The target is a DUF3240 domain-containing protein from Noviherbaspirillum, possibly just one domain of it, and the binder is a 116-residue nanobody. Every structure and binding effect described here is computed; none is measured.

Target sequence: MEHQYSHVLTLALPAALEEEVLDHLQACPEWVTGFSIAPAEGFGNGMSLPSTLEQVRGRARRRLITILMAQANIEPLLASLHAEFRSPEMAYWITPLIKFGRFA

Starting nanobody: EVQLQASGGGLVQAGGSLRLSCAASRSLSDFVYMGWYRQAPGKQRELVASITSDGSLNYPDSVKGRFAISRDNAENTVYLQMNSLKPEDTAVYYCNTVDSKPRSFWGQGTQVTVSS

A model of the two together, with the target as the first chain:
């Protein structure tokens, strides 16, 4: 597969959605060749705090999922995610990628 | 299975216009995403226009203001109107659709050649 990655797509989502979102990404091998997941905490208007610990802290448990993307694949992936996950607490941003390499 | 039939390519002088058509074998309402892509020799395939089921449009800066994607649900057809064509628009153009499962479908390419 040709991997001319040009962008980084970062998804930010509630921790409770992690497994469903990962299942979606794994169903899209044409667009998504891999991803990295990091735990995070978030704060912002409209962010739900479903657990007691989150309510005490005032910060939501989040996941950041980082996906290296070819430009051509970004919009179809976003459209499919939007169709499946209609949540105001799920967001994304896109940054340019200067260079990708492997040490093997 | 979904079949996409792309047509409308050809040779055109710089400054001219073309309209590409992509006829789908199913209702366009089955798709969450419809897009036009192009690929010139030695270059990566790039998105040039997309429309989502809710009507959101996306264009890269290189074609914004010159290209317009549209759809005709009655004809199950997606269009790309290309105006003010430049030699750098020369490429094979492909249409793509995505359904809700998600599954991606591609048409065969149609050649667009813009002469100076």
């Amino acid at each position: 597969m040709e991997h001319q990655y040009s962008h980084v797509l970062t998804l930010a989502l509630p921790a409770a959605l992690e497994e469903e979102v990962l299942d979606h990404l794994q169903a899209c091998p044409e667009w998504v060749t891999g991803f990295s997941i990091a735990p995070a905490e978030g704060f912002g208007n409209g962010m739900s705090l479903p657990s007691t610990l989150e309510q005490v802290r005032g910060r939501a448990r989040r996941r950041l999922i980082t996906i290296l993307m070819a430009q051509a694949n970004i919009e179809p992936l976003l459209a499919s995610l939007h169709a499946e996950f209609r949540s105001p607490e799920m967001a994304y941003w896109i940054t340019p990628l200067i260079k990708f390499g492997r040490f093997a | 299975e979904v079949q996409l039939q792309a047509s409308g390519g050809g040779l055109v002088q710089a400054g001219g216009s073309l309209r590409l058509s992509c006829a789908a074998s199913r209702s366009l309402s089955d798709f969450v995403y419809m897009g036009w892509y192009r690929q010139a020799p030695g270059k990566q395939r790039e998105l040039v226009a997309s429309i989502t089921s809710d009507g959101s449009l996306n264009y890269p800066d290189s074609v914004k203001g010159r290209f317009a994607i549209s759809r005709d649900n009655a004809e199950n057809t997606v269009y790309l109107q290309m105006n003010s064509l430049k030699p750098e628009d020369t490429a094979v153009y492909y249409c793509n659709t995505v359904d809700s499962k998600p599954r991606s479908f591609w048409g065969q390419g149609t050649q667009v050649t813009v002469s100076s």

Numbering runs sequentially along each chain and follows no antibody scheme. The nanobody sits against a mostly helical surface. In CDR1, V32 packs against target A83, and Y33 against target E75, P76 and A79. N58 in CDR2 hydrogen-bonds to target E75. In CDR3, V98 rests on target W31, and P102 lies against target H24, C28, W31 and S80.

The framework also takes part. Y37 hydrogen-bonds to the backbone of target A72, Q44 to target Q4, and the L47 backbone to target Q71. Both W106 and the CDR3 residue S104 hydrogen-bond to target E30.

## Variant 1: D54N

D54 in CDR2 only grazes target H82. For binding to the target, D54N is predicted to be neutral. Asparagine makes the same faint contact, suggesting that charge matters little on a side chain this short. The starting design remains the running best.

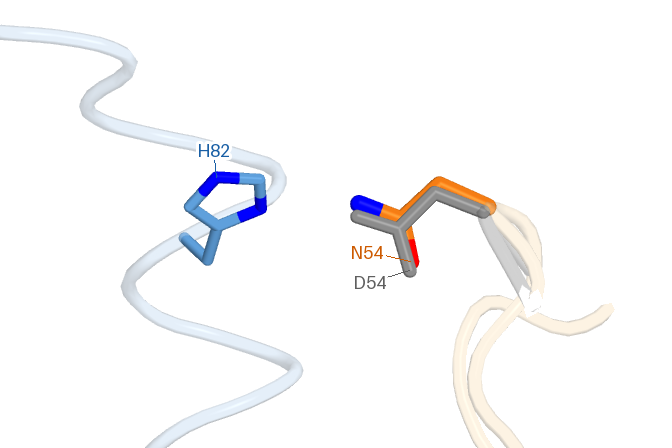
D54N beside target H82, with the old side chain gray, the new one orange and target residues blue. The close-ups each come from a single predicted structure, whose polar contacts are dashed; only those that persist from model to model count as bonds in the text.

## Variant 2: V32S

V32 packs against target A83. The computed verdict on V32S is greatly reduced binding, and the mutation is dropped. No reliable pose emerges. Serine is smaller and polar, so it probably cannot replace valine's nonpolar contact with the alanine methyl group.

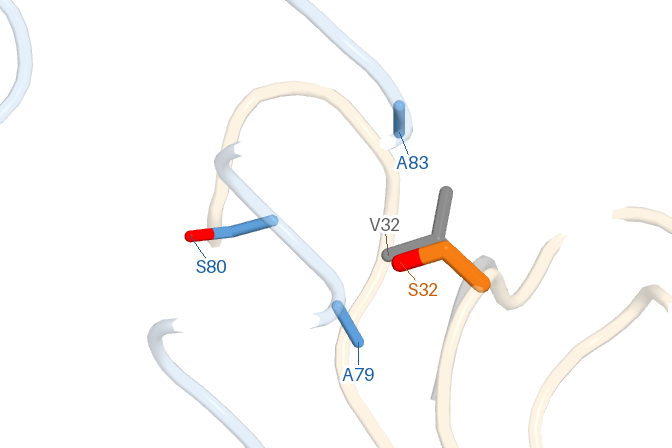
V32S with target A79, S80 and A83.

## Variant 3: Y33N/P102G

Y33 covers target E75, P76 and A79, while P102 meets target H24, C28, W31 and S80. In the Y33N/P102G variant, modelled recognition of the target is far poorer, with no trustworthy placement of the binder. Both mutations remove a ring from the interface, but this variant cannot separate their effects. Neither is kept.

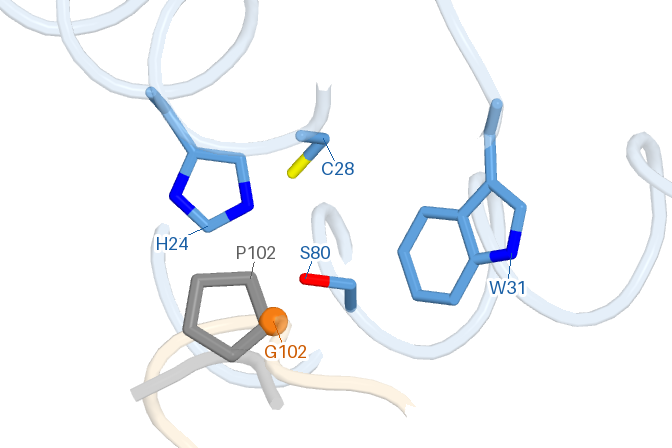
P102G with target H24, C28, W31 and S80.

## Variant 4: P102G

P102, which lies against target W31 and its neighbours, now changes alone. With P102G on the binder, predicted affinity falls steeply relative to the running best, and the pose is again uncertain. This mutation could account for the previous result by itself. Glycine offers no side chain for packing and probably makes CDR3 too flexible, so proline stays.

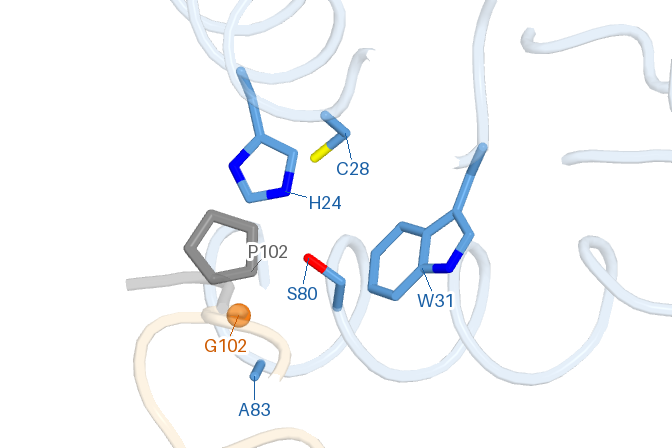
P102G with target H24, C28, W31, S80 and A83.

## Variant 5: D54E

D54 makes only its marginal contact with target H82. Flagging D54E: predicted to be tighter than the running best. Glutamate is one methylene longer and forms a salt bridge with target R86. The extra reach toward the H82/R86 patch probably helps, though this does not show that the charge is needed. D54E becomes the running best.

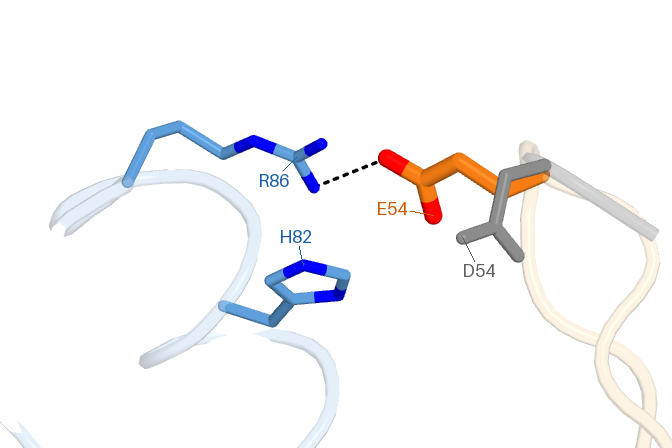
D54E with target H82 and R86.

## Variant 6: S50N/E54Q

S50 in CDR2 brushes target E75, and E54 pairs with target R86. Owing to S50N/E54Q, the modelled complex weakens sharply. N50 still hardly meets E75, Q54 trades the salt bridge for a hydrogen bond to target H82, and the L47 backbone loses its bond to target Q71. Asparagine may crowd position 50, but either mutation could be responsible. Both are discarded.

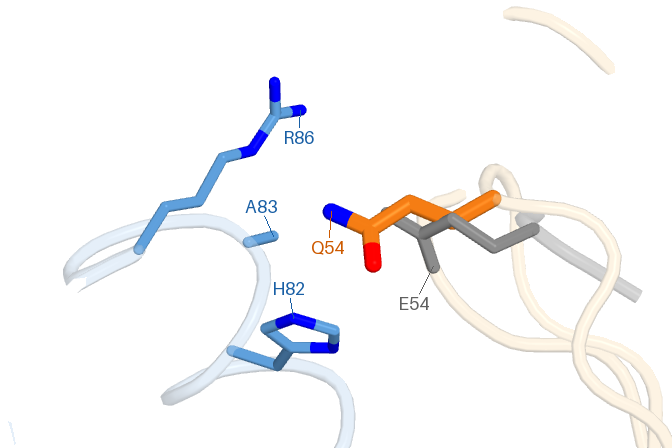
E54Q with target H82, A83 and R86.

## Variant 7: Y33R

Y33 lies across target E75, P76 and A79. For binding to the target, Y33R is predicted to be strongly detrimental, and it is not kept. No dependable pose is found. Although arginine could in principle pair with E75, a flexible, charged chain is probably a poor cover for the nonpolar proline and alanine.

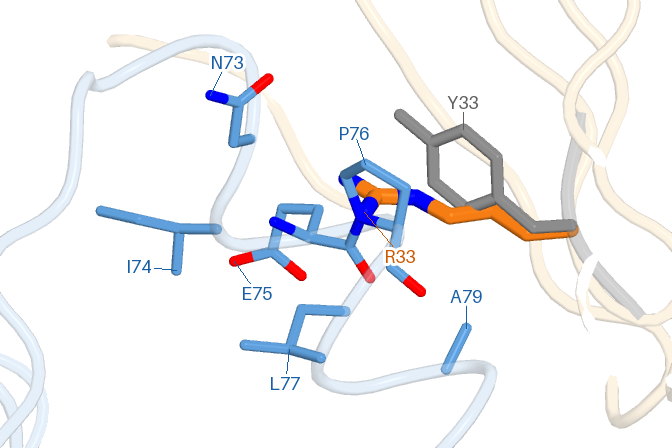
Y33R, laid onto the earlier design's pose, with target N73, I74, E75, P76, L77 and A79.

## Variant 8: Y33F/N58Y

Y33 packs on target E75, P76 and A79, and N58 both touches and hydrogen-bonds to E75. The computed verdict on Y33F/N58Y is improved binding. F33 keeps the same packing without a hydroxyl. Y58 still rests on E75 but hydrogen-bonds to target Q71. Two aromatic rings may cover this helix more fully, though neither mutation can be credited alone. Both join E54 in the running best.

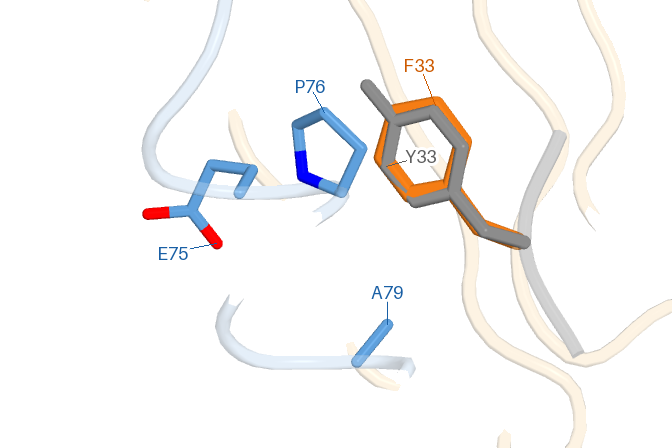
Y33F with target E75, P76 and A79.

## Variant 9: E54L

In the running best, E54 packs against target H82 as well as pairing with R86. In the E54L variant, predicted recognition of the target is intact. Leucine keeps the H82 packing without any salt bridge. The charge pair therefore seems dispensable, with nonpolar contact on the histidine able to stand in for it. E54 is retained.

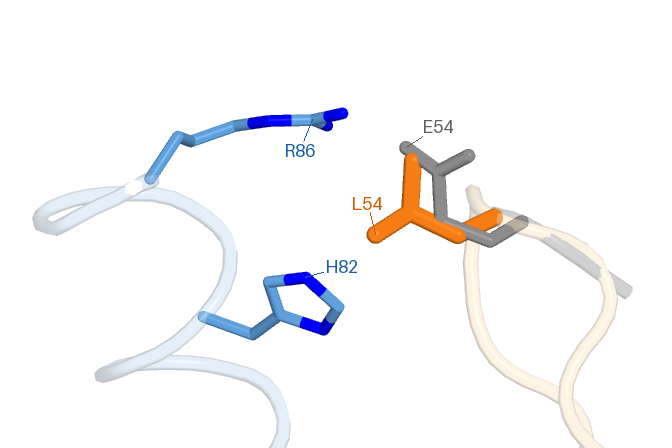
E54L with target H82 and R86.

## Variant 10: Y58F

Y58 hydrogen-bonds to target Q71 and rests on E75. With Y58F on the binder, expected affinity roughly matches the running best. Phenylalanine gives up the hydrogen bond and keeps the packing, which suggests that the ring matters more than the hydroxyl. Y58 stays.

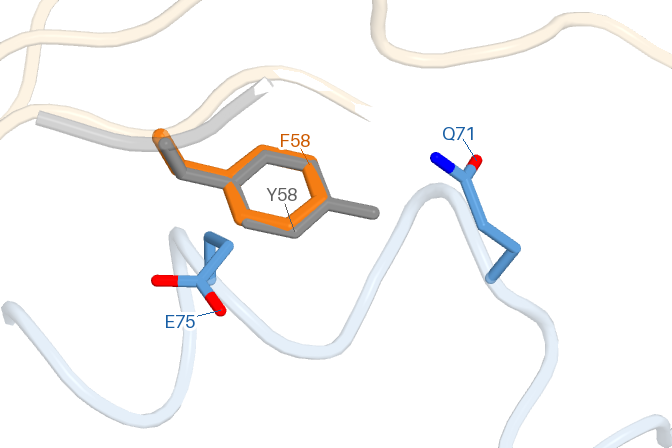
Y58F with target Q71 and E75.

## Variant 11: V32H/F33D

V32 contacts target A83, and F33 covers target E75, P76 and A79. Flagging V32H/F33D: predicted to be much looser than the running best. The binder has no convincing pose. Histidine may be too bulky or polar for A83, while aspartate removes a ring and could repel E75. Their shares cannot be separated, and neither is carried forward.

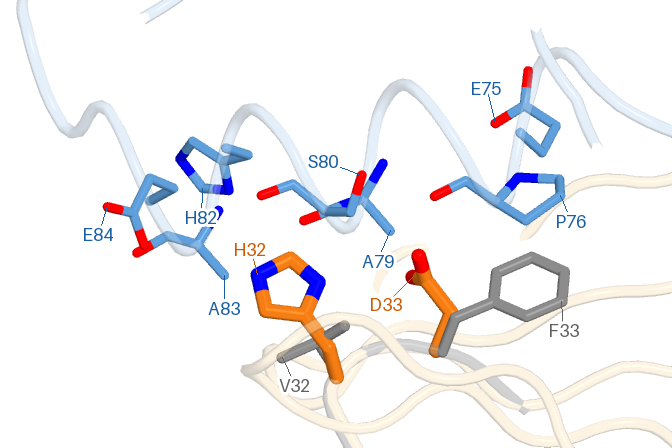
V32H/F33D, laid onto the earlier design's pose, with target E75, P76, A79, S80, H82, A83 and E84.

## Variant 12: P102Y

P102 sits against target H24, C28, W31 and S80. With P102Y, the modelled complex stays about as strong as before. Tyrosine keeps H24 and S80, leaves C28 and W31, and both packs against and hydrogen-bonds to target E84. The site apparently has room for a large side chain and does not require proline's particular contacts. The running best is unchanged.

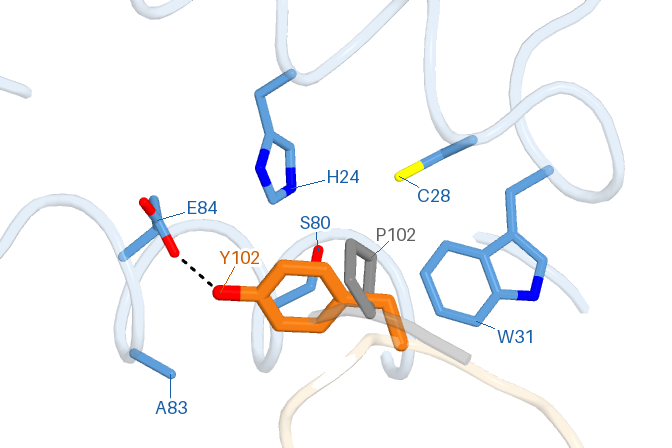
P102Y with target H24, C28, W31, S80, A83 and E84.

## Variant 13: F33W/P102F

F33 spans target E75, P76 and A79, and P102 occupies the patch around target W31. For binding to the target, F33W/P102F is predicted to be detrimental. W33 touches the same residues as before, while F102 meets target H24, S80, A83 and E84. Tryptophan may fit less well, or F102 may miss the hydrogen bond that tyrosine makes; the contacts do not settle it. Both are dropped.

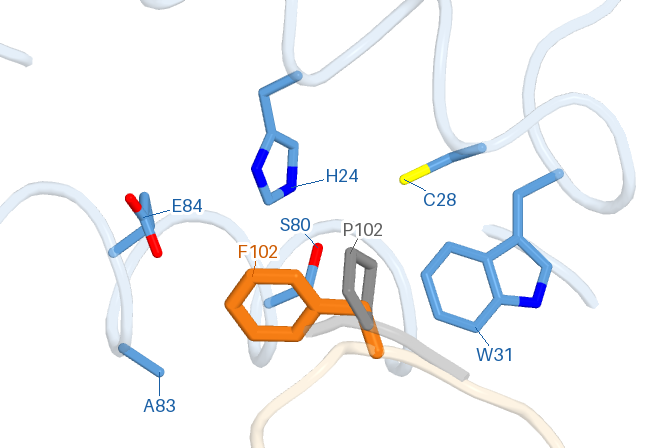
P102F with target H24, C28, W31, S80, A83 and E84.

## Variant 14: S50T

S50 is only just in contact with target E75. The computed verdict on S50T is greatly reduced binding. Threonine packs against E75, and Y58 loses its hydrogen bond to target Q71. That loss is unlikely to be the whole explanation, since Y58F does without the bond. More plausibly, the added methyl crowds a tight space and disturbs neighbouring residues. Serine stays.

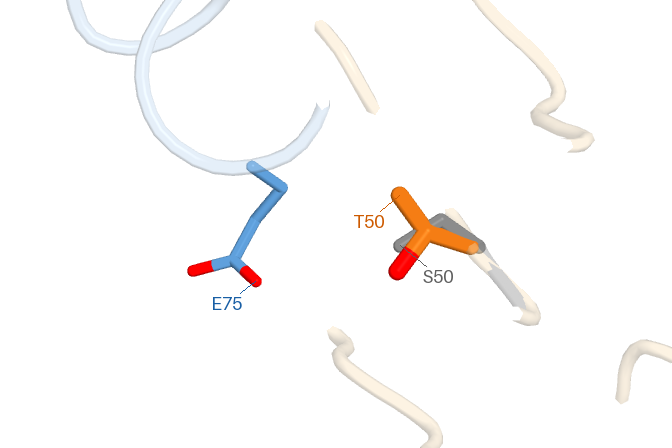
S50T beside target E75.

## Variant 15: E54N/V98M

E54 engages target H82 and R86, and V98 rests on target W31. In the E54N/V98M variant, modelled recognition of the target is poorer. N54 loses the salt bridge and hardly reaches H82, while M98 keeps W31 and adds target P76, A79 and S80. Shortening residue 54 could explain the decline, given the earlier predictions for aspartate and asparagine, so methionine's own effect is unresolved. Neither is kept.

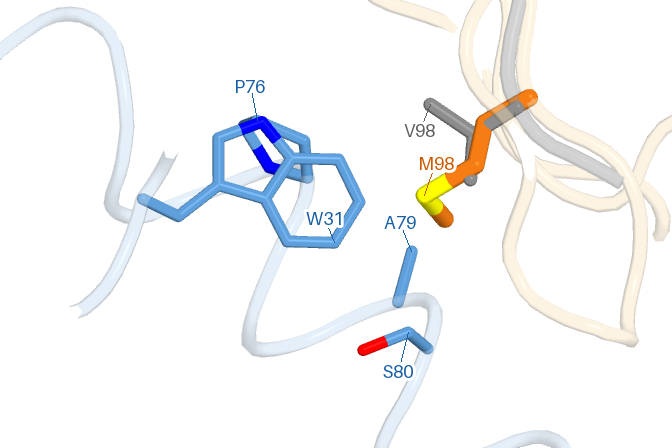
V98M with target W31, P76, A79 and S80.

## Variant 16: Y58K

Y58 lies on target E75 and hydrogen-bonds to Q71. With Y58K on the binder, predicted affinity decreases relative to the running best. Lysine touches E75 but forms neither a salt bridge with it nor a bond to Q71. Because phenylalanine is tolerated, losing the flat ring is the likelier cause. Y58 is retained.

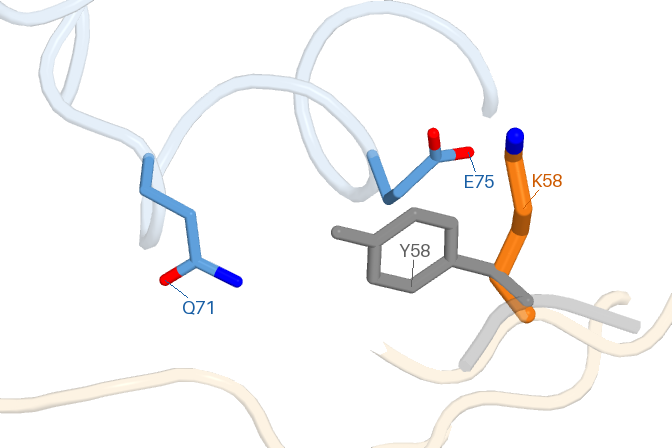
Y58K with target Q71 and E75.

## Variant 17: S50Y/E54Q

S50 skims target E75, while E54 contacts target H82 and R86. Flagging S50Y/E54Q: predicted to be far looser than the running best. Y50 packs on target A72 and P76 and hydrogen-bonds to the A72 backbone, while Q54 only grazes target A79 and H82.

The pose shifts. V32 moves from target A83 to A79 and S80, and F33 leaves target E75 and A79 while gaining W31. Tyrosine's bulk probably displaces the binder, consistent with crowding at position 50, although E54Q may contribute. Both are discarded.

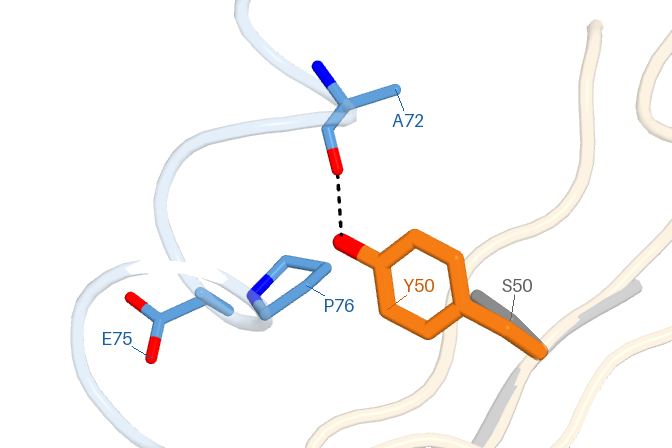
S50Y with target A72, E75 and P76, the old binder laid onto the new pose.

## Variant 18: P102T

P102 packs against target H24, C28, W31 and S80. With P102T, the modelled complex holds about as well as before. Threonine retains only the C28 contact, so extensive packing seems unnecessary here. Like proline and tyrosine, it restricts the backbone more than glycine does, which may be what counts. P102 stays.

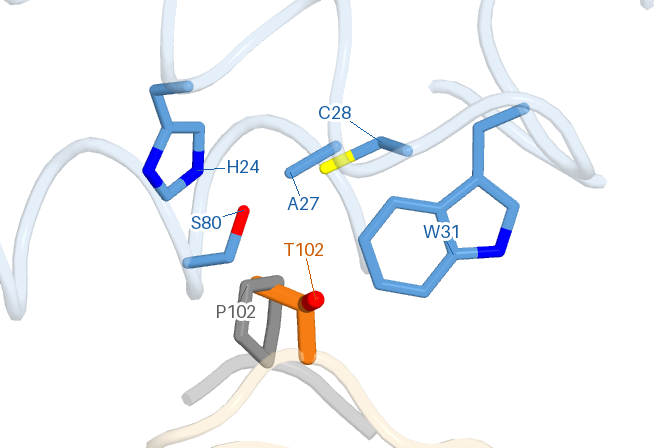
P102T with target H24, A27, C28, W31 and S80.

## The final design

The best design overall comes from variant 8 and carries Y33F/D54E/N58Y. It is predicted to bind far better than the start, and its interface is modelled with confidence.

Final nanobody: EVQLQASGGGLVQAGGSLRLSCAASRSLSDFVFMGWYRQAPGKQRELVASITSEGSLYYPDSVKGRFAISRDNAENTVYLQMNSLKPEDTAVYYCNTVDSKPRSFWGQGTQVTVSS

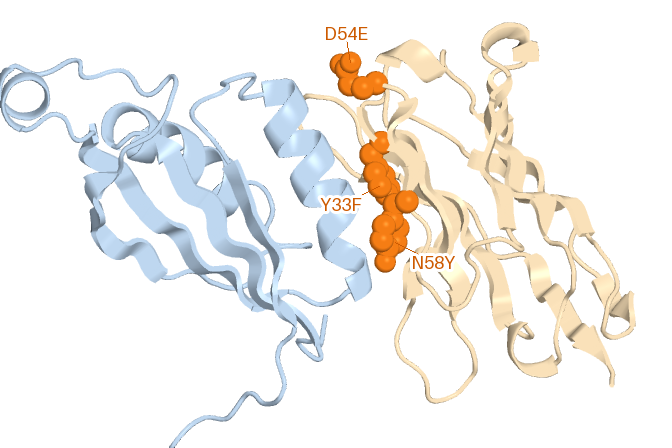
The whole final complex, with the target pale blue, the binder pale orange and the side chains that differ from the start as orange spheres.

## What the target wants

The predictions favor nonpolar and aromatic cover along the target helix from Q71 to A83. That means valine at binder position 32 against A83, phenylalanine or tyrosine at 33 over E75, P76 and A79, and either of those rings at 58 against E75. Position 54 does best with glutamate or leucine, both of which pack on target H82; the salt bridge to R86 appears optional. Position 102 accepts proline, tyrosine or threonine.

V98 on target W31 and the framework contacts of Y37, Q44 and L47 complete the interface, though none is tested alone.

The predictions argue against serine at 32, glycine at 102, and replacing the rings at 33 or 58 with positive charges, despite the nearby target E75. They also favor keeping the small serine at 50: it hardly touches the target, yet every variant that enlarges it is predicted to bind far worse.